Designing a nanobody against PqqD

The target is coenzyme PQQ synthesis protein D (PqqD) from Bacillota, possibly just one domain of it. The binder is a 114-residue nanobody.

Target sequence: MNNLLDFIPVKNEKYTWVENENGLISIIIKRDGFVDKLMQKAFNTPKKTTVDLDEIGSLVWKNINGKNSIEKIGNILIEHLNDTDFIYERLAKYIQMLNNNDFITFKK

Starting nanobody: QVQLQESGGGLVQAGGSLRLSCAASGSTVSKYAMGWYRQAPGKQREFVAISFLLLDYVAGSVKGRFTISRDNAKNTVYLQMNSLEPEDTAVYYCNVFIGRADYWGQGTQVTVSA

Folding the sequences together gives this model.
């Protein structure tokens, strides 16, 4: 039976993203459908929304490539930060956030 | 508005066992990370265990003694604590991570006497 560590995440291609000057990632949610454009004109709402990732979230995102398992990503982070308990706690929560927002999927 | 209710704490002699339970209400929590943290007097809250998508992980300090598990039908997470030591004395808090926020229970006291 597979657990989270065996899963291989893939970035959802409908979301673009940028790496800022600090190396931190922002995921961009464009609001450009017909209804969205009407709301932008009528209510002056923004054309896009960003989700800004912190240092650990950004490292997770950068290592999601459709080839790395969650375990591989975790090992890379542990080598970088040298704190296994912290990494497993944070990794579970970051993967949950990314998956629940549809920013990633998992290979079958 | 998820609510978490811990139970199962108490006084136990060193070497003994306790099983903590955390029942969630107000939201189904099966798809969210749930865990246990503890806080001893005068210390910061420390991570104990987390469960998410069949991953069950416990902190190195309690590995081999504590086990986290879930019963999604009961919307409940458990912490089985074996081989308890006086240093395990703390208030134990249940946690669920929803959206971008942590939600906490009231805590349950575990006291391990020598």
């Amino acid at each position: 039976m597979n657990n989270l560590l065996d899963f291989i995440p893939v970035k959802n291609e409908k979301y673009t993203w940028v790496e800022n000057e600090n190396g931190l990632i922002s995921i961009i949610i464009k609001r450009d459908g017909f209804v969205d454009k009407l709301m932008q004109k009528a209510f002056n709402t923004p054309k896009k929304t960003t989700v800004d990732l912190d240092e650990i979230g950004s490292l997770v995102w950068k290592n999601i490539n459709g080839k790395n398992s969650i375990e591989k990503i975790g090992n890379i982070l542990i080598e970088h930060l040298n704190d296994t308990d912290f990494i497993y706690e944070r990794l579970a929560k970051y993967i949950q956030m990314l998956n629940n927002n549809d920013f990633i999927t998992f290979k079958k | 508005q998820v609510q978490l209710q811990e139970s199962g704490g108490g006084l136990v002699q060193a070497g003994g066992s306790l099983r903590l339970s955390c029942a969630a209400s107000g939201s189904t929590v099966s798809k969210y990370a749930m865990g246990w943290y503890r806080q001893a007097p005068g210390k910061q809250r420390e991570f104990v265990a987390i469960s998410f998508l069949l991953l069950d992980y416990v902190a190195g300090s309690v590995k081999g003694r504590f086990t986290i598990s879930r019963d999604n039908a009961k919307n409940t997470v458990y912490l089985q604590m074996n081989s308890l030591e006086p240093e395990d004395t703390a208030v134990y808090y249940c946690n669920v991570f929803i959206g971008r926020a942590d939600y906490w229970g009231q805590g349950t006291q575990v006291t391990v006497s020598a």

The site combines the target's N-terminal stretch, around Leu4, with a helical face bearing Tyr88, Glu89, Lys93 and Gln96. At the outset, the nanobody's CDR2 meets both, while CDR1, CDR3 and the framework lie against the helix. Numbering is sequential along each chain and follows no antibody scheme.

Nothing here is measured: every structure and outcome is a prediction. Each design is built on the current lead and compared with it.

1. Is Tyr57→Phe predicted to make a stronger or a weaker candidate for binding? Result: Far weaker, the prediction says. In the current lead, this CDR2 tyrosine hydrogen-bonds to the target's Asp85 and rests against Asp85 and Tyr88. Phenylalanine keeps the ring without the hydroxyl, and the complex no longer settles into a reliable pose. The hydroxyl therefore seems to matter here.

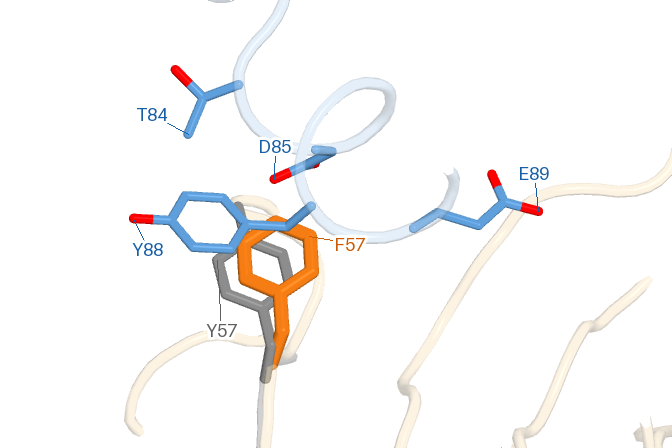
Tyr57→Phe overlaid on the earlier pose near Asp85, Tyr88 and Glu89, with the old side chain gray, the new one orange and target residues blue. These views use one predicted model apiece and draw its polar contacts as dashes; the text follows the consensus of the predictions, so the two can differ.

2. Gain, loss or no change from Tyr57→Lys with the CDR3 swaps Arg100→Ser and Asp102→Thr? Result: A large predicted loss. Besides giving up the tyrosine, this design removes Asp102's salt bridge to the target's Lys93, and an arginine that only grazes the target. No dependable pose emerges, and the blame cannot be divided among the swaps.

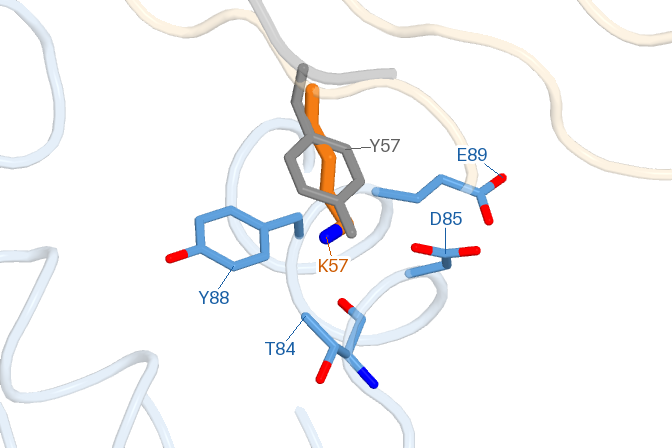
Tyr57→Lys overlaid on the earlier pose, beside the target's Asp85, Tyr88 and Glu89.

3. Is the Tyr57→Arg design predicted to bind worse than the current lead? Result: Yes, far worse. Arginine could in principle pair with the target's Asp85, yet its placement is left uncertain. A flexible, charged chain apparently cannot stand in for a hydroxyl-bearing ring against Tyr88.

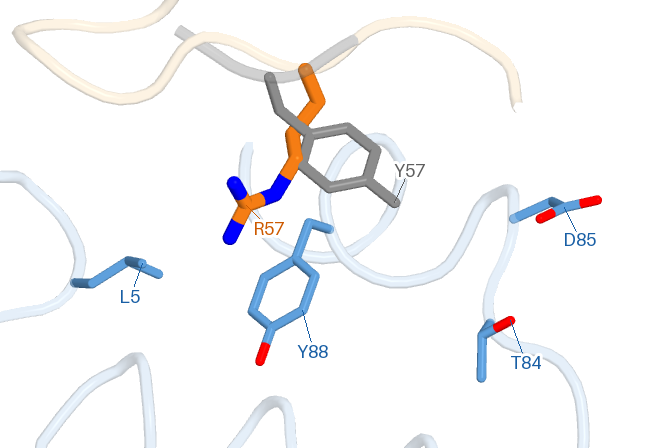
Tyr57→Arg with the target's Leu5, Asp85 and Tyr88.

4. Claim: Leu55→Arg is predicted to make a better binder than the current lead. Agree or disagree? Result: Agree, it is predicted to bind better and becomes the current lead. In CDR2, Leu55 touches the target's Leu4 and Leu5, whereas arginine lies along Asn2, Asn3, Leu4 and Phe7. Its long chain and polar tip plausibly suit this mixed surface. The pose also shifts: the binder's Phe47 reaches Phe86, and Phe52 and Leu53 reach Phe106, while Ile50 leaves Glu89 and Phe52 leaves Leu4 and Ala92.

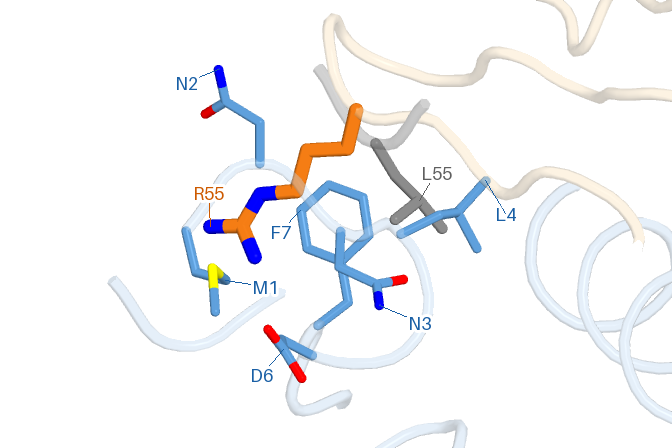
Leu55→Arg beside the target's Asn2, Asn3, Leu4 and Phe7, with the old binder overlaid on the new pose.

5. How does Arg55→Tyr compare with the current lead in predicted affinity? Result: It falls far short. Tyrosine keeps Leu4 but trades the target's Asn2, Asn3 and Phe7 for Leu5, Tyr88 and Ala92, hydrogen-bonding to Tyr88's backbone. The pose moves, and although Phe52 regains Leu4 and Ala92, the binder's Phe47 loses Phe86, Phe52 loses Phe106 and Leu53 loses Phe7. The new hydrogen bond seems poor compensation for that aromatic packing.

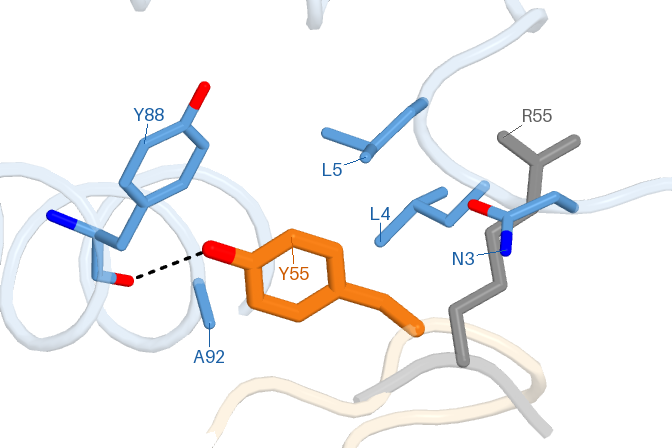
Arg55→Tyr among the target's Leu4, Leu5, Tyr88 and Ala92, with the old binder overlaid on the new pose.

6. Is weaker binding expected from Ile50→Val, Arg55→Trp and Phe97→Leu together? Result: Yes, much weaker binding is predicted. The binder's Ile50 in CDR2 and Phe97 in CDR3 both lean on the target's Lys93, and both become smaller, while a bulky ring replaces the arginine along the N-terminus. Any of these could account for the lack of a convincing pose.

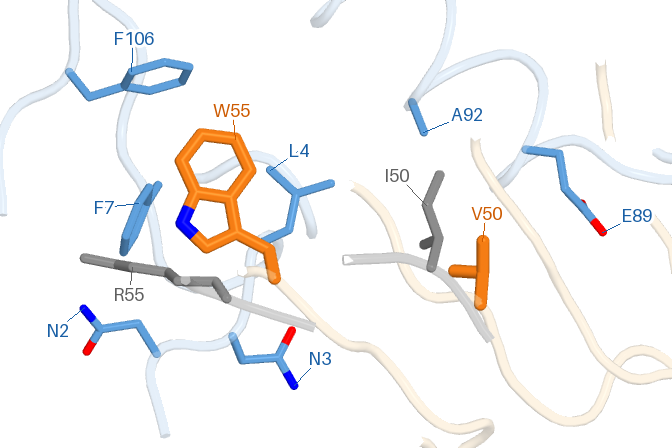
Arg55→Trp and Ile50→Val with the target's Asn2, Asn3, Leu4, Phe7 and Glu89.

7. Would Tyr57→Leu make a stronger or a weaker candidate? Result: Much weaker, by prediction. In the current lead's pose, Tyr57 sits against the target's Leu5 and Tyr88, and leucine does too. Elsewhere, though, the binder's Phe47 loses Phe86, and Phe97 loses its backbone hydrogen bond to Gln96. The tyrosine may help set the angle of the whole binder.

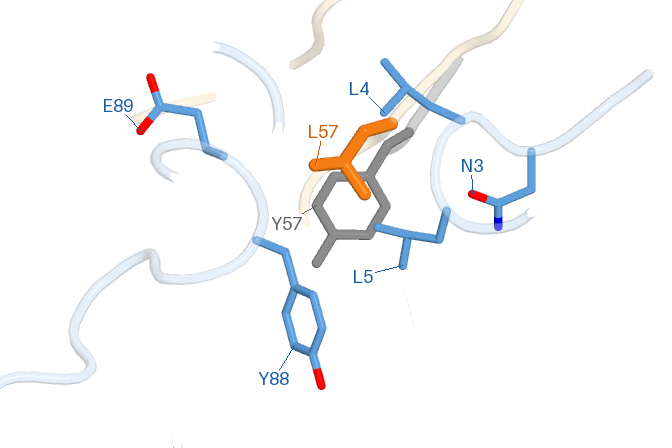
Tyr57→Leu near the target's Leu4, Leu5 and Tyr88.

8. Gain, loss or no change from Ile50→His, Asn95→Trp and Phe97→Tyr? Result: A large computed loss. All three original residues meet the target's Lys93, Ile50 and Phe97 by packing and CDR3's Asn95 through a hydrogen bond. The new rings may crowd that lysine, but without a trustworthy pose this is conjecture.

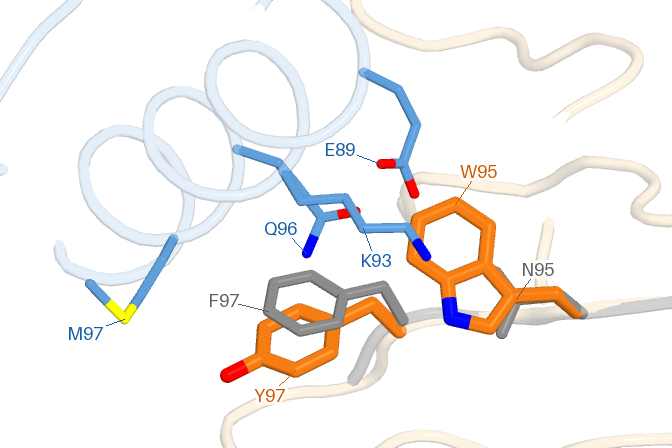
Phe97→Tyr and Asn95→Trp overlaid on the earlier pose, by the target's Glu89, Lys93, Gln96 and Met97.

9. Is Phe52→His predicted to bind worse than the current lead? Result: Yes, far worse. This CDR2 phenylalanine lies against the target's Gln96 and Phe106, and with histidine no clear binding arrangement is found. A smaller, more polar ring probably fills this partly hydrophobic spot less well.

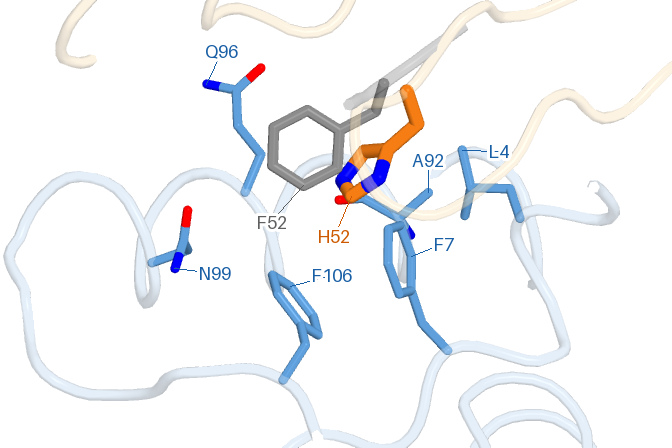
Phe52→His overlaid on the earlier pose, near the target's Leu4, Gln96, Asn99 and Phe106.

10. Claim: Asp56→Asn, Asn95→Tyr and Phe97→Leu together improve predicted binding. Agree or disagree? Result: Disagree; predicted binding is far worse. Asp56 in CDR2 forms backbone-to-backbone hydrogen bonds with the target's Asn2 and Leu4, which asparagine could also make. Suspicion thus falls on the swaps beside Lys93, though no reliable pose is available to confirm it.

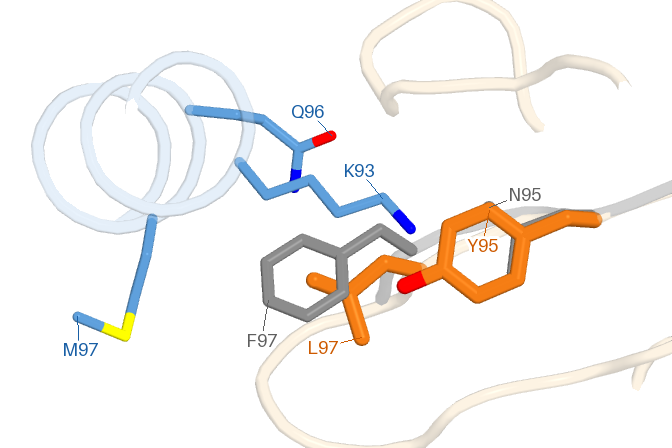
Phe97→Leu and Asn95→Tyr overlaid on the earlier pose, with the target's Lys93, Gln96 and Met97.

11. How does Tyr57→Thr compare with the current lead in modelled affinity? Result: It falls short. Threonine gives up the target's Leu5 and Tyr88 and touches Leu4 instead, as the binder's Phe52 now does too. It has a hydroxyl but little reach, which suggests that this position wants both ring and hydroxyl.

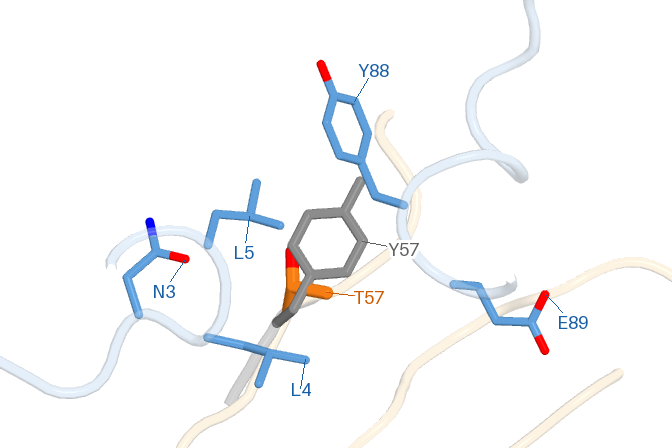
Tyr57→Thr beside the target's Leu4, Leu5 and Tyr88.

12. Is weaker binding expected from Phe52→Leu, Leu54→Gln and Arg55→His? Result: Yes, far weaker binding is predicted. Leu54 only brushes the target's Asn2, but the other CDR2 swaps remove the ring against Phe106 and the long chain along the N-terminus. The pose becomes uncertain, and the individual effects cannot be separated.

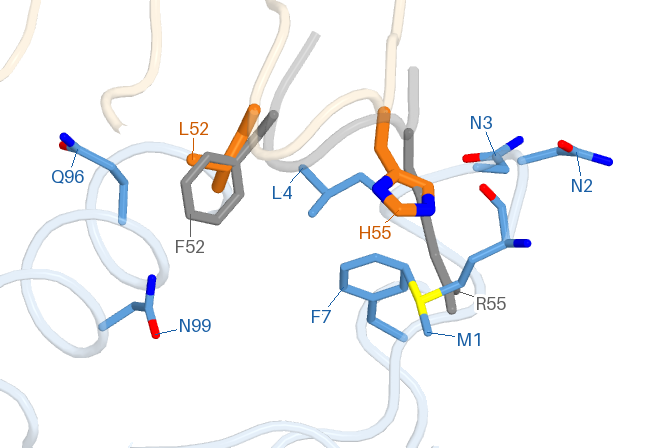
Arg55→His and Phe52→Leu with the target's Asn2, Asn3, Leu4, Phe7 and Gln96.

13. Would Lys31→His, Phe52→Tyr and Leu54→Gly make a stronger or a weaker candidate? Result: Stronger, by prediction, and all three swaps pass into the current lead. Tyr52 keeps the target's Gln96 and Phe106, adds Leu4 and hydrogen-bonds to Asn99. The binder's Tyr57 also gains Leu4, and Phe97 gains Met97. Position 31 in CDR1 and position 54 stay marginal to the interface, so the tyrosine is a plausible contributor, but it is never tested alone.

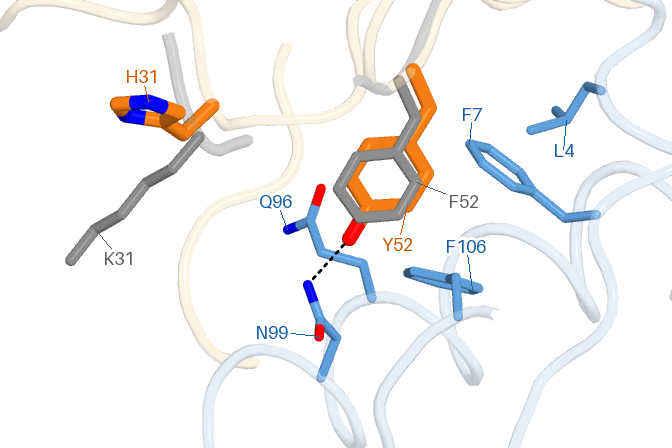
Phe52→Tyr and Lys31→His with the target's Leu4, Gln96, Asn99 and Phe106.

14. Gain, loss or no change from Ala33→Ile? Result: A predicted gain, making this the current lead. In CDR1, alanine offers just a backbone hydrogen bond to the target's Gln96. Isoleucine keeps it and packs against Ala92, Lys93 and Gln96, apparently filling spare room along the helix. The binder's Tyr32 picks up Gln96, Ile50 moves from Lys93 to Leu4 and Glu89, and Tyr57 lets go of Leu4.

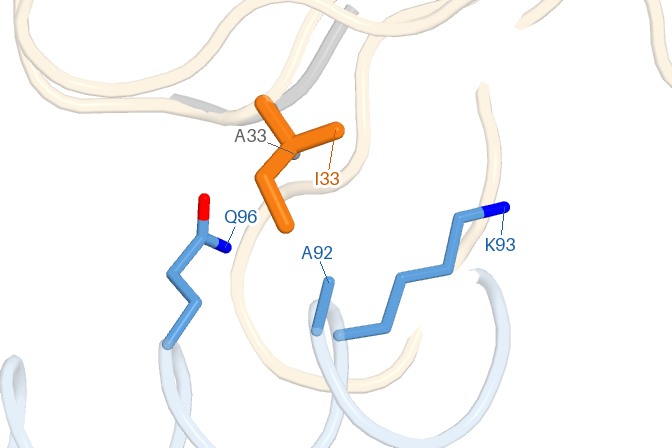
Ala33→Ile against the target's Ala92, Lys93 and Gln96.

15. Is Gly99→Phe predicted to bind worse than the current lead? Result: Yes, worse. This CDR3 glycine skims the target's Met97, and phenylalanine makes only glancing contact with Gln96, Met97 and Asn100. The contacts do not explain the decline; perhaps the loop needs glycine's flexibility.

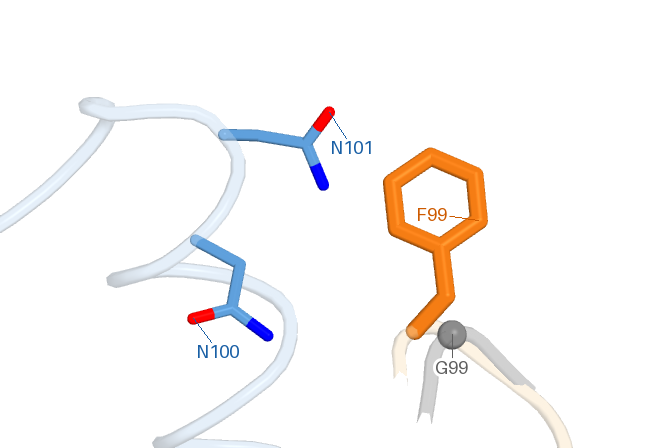
Gly99→Phe near the target's Asn100 and Asn101.

16. Claim: Asp56→Leu is predicted to make a better binder. Agree or disagree? Result: Disagree; predicted binding is about equal, so Asp56 stays. Leucine makes the same backbone hydrogen bonds to the target's Asn2 and Leu4. Since the main chain does the work, the side chain seems to matter little.

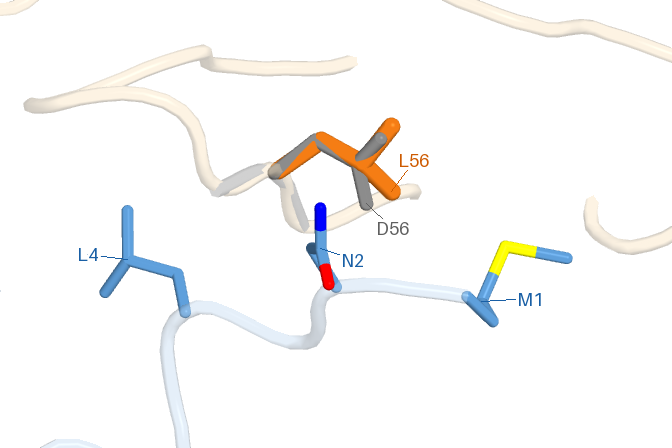
Asp56→Leu beside the target's Met1, Asn2 and Leu4.

17. How does a design with Ile33→Val, Tyr52→Arg and Phe97→Tyr compare with the current lead in predicted affinity? Result: It falls far short. Valine trims the side chain against the helix, arginine replaces the ring on the target's Phe106, and tyrosine adds a hydroxyl to the ring by Lys93 and Met97. No credible pose results, and no single swap can be blamed.

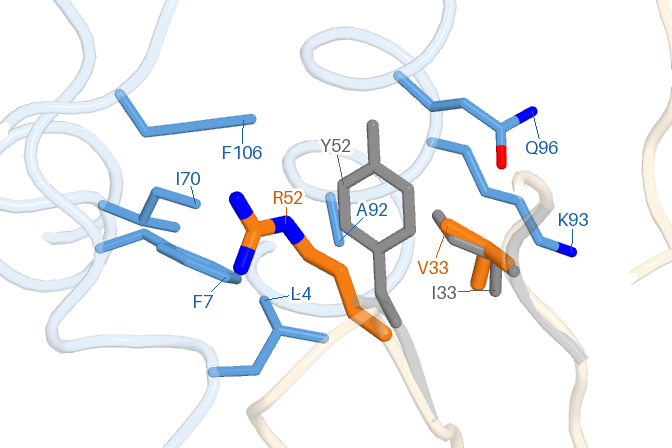
Tyr52→Arg and Ile33→Val overlaid on the earlier pose, with the target's Leu4, Ala92, Lys93, Gln96 and Phe106.

18. Is weaker binding expected from Leu53→Phe? Result: Yes, weaker binding is predicted. At this CDR2 position, both residues nestle against the target's Phe7 and Phe106, so the contacts leave the loss unexplained. The larger, stiffer ring may simply fit less comfortably.

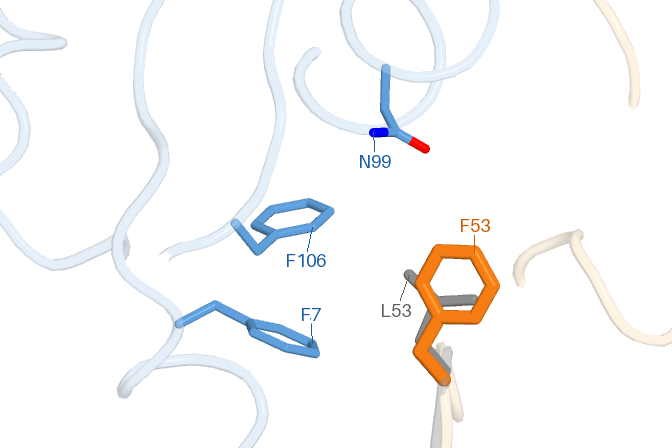
Leu53→Phe with the target's Phe7, Asn99 and Phe106.

The best design overall is design 14, which carries Lys31→His, Ala33→Ile, Phe52→Tyr, Leu54→Gly and Leu55→Arg. It is predicted to bind far better than the starting nanobody, with a confidently modelled interface.

Final nanobody: QVQLQESGGGLVQAGGSLRLSCAASGSTVSHYIMGWYRQAPGKQREFVAISYLGRDYVAGSVKGRFTISRDNAKNTVYLQMNSLEPEDTAVYYCNVFIGRADYWGQGTQVTVSA

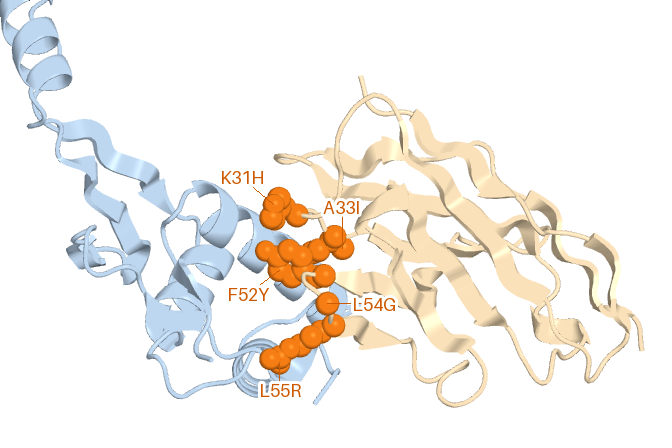
The whole final complex, with the target pale blue, the binder pale orange and side chains that differ from the start as orange spheres.

What, then, does this target want? Around its N-terminus and Phe106, the predictions favor a CDR2 with long, polar-tipped Arg55 along Asn2 to Phe7, compact Leu53 against Phe7 and Phe106, and Tyr57 against Leu5 and Tyr88. Binder position 52 suits a six-membered aromatic ring, with tyrosine also reaching Asn99. Position 56 contributes its backbone and accepts either aspartate or leucine.

Along the helix, they favor branched, hydrophobic Ile33 against Ala92, Lys93 and Gln96. The best design also keeps Phe97 on Lys93 and Met97, Asp102 paired with Lys93, framework Tyr37 hydrogen-bonded to Glu89 and Lys93, and Phe47 on Phe86, though none of these is tested alone.

The predictions argue against replacing Tyr57, and against histidine at binder position 52, tyrosine at 55, or phenylalanine at 53 or 99. They also discourage changing several of the residues that surround the target's Lys93 at once.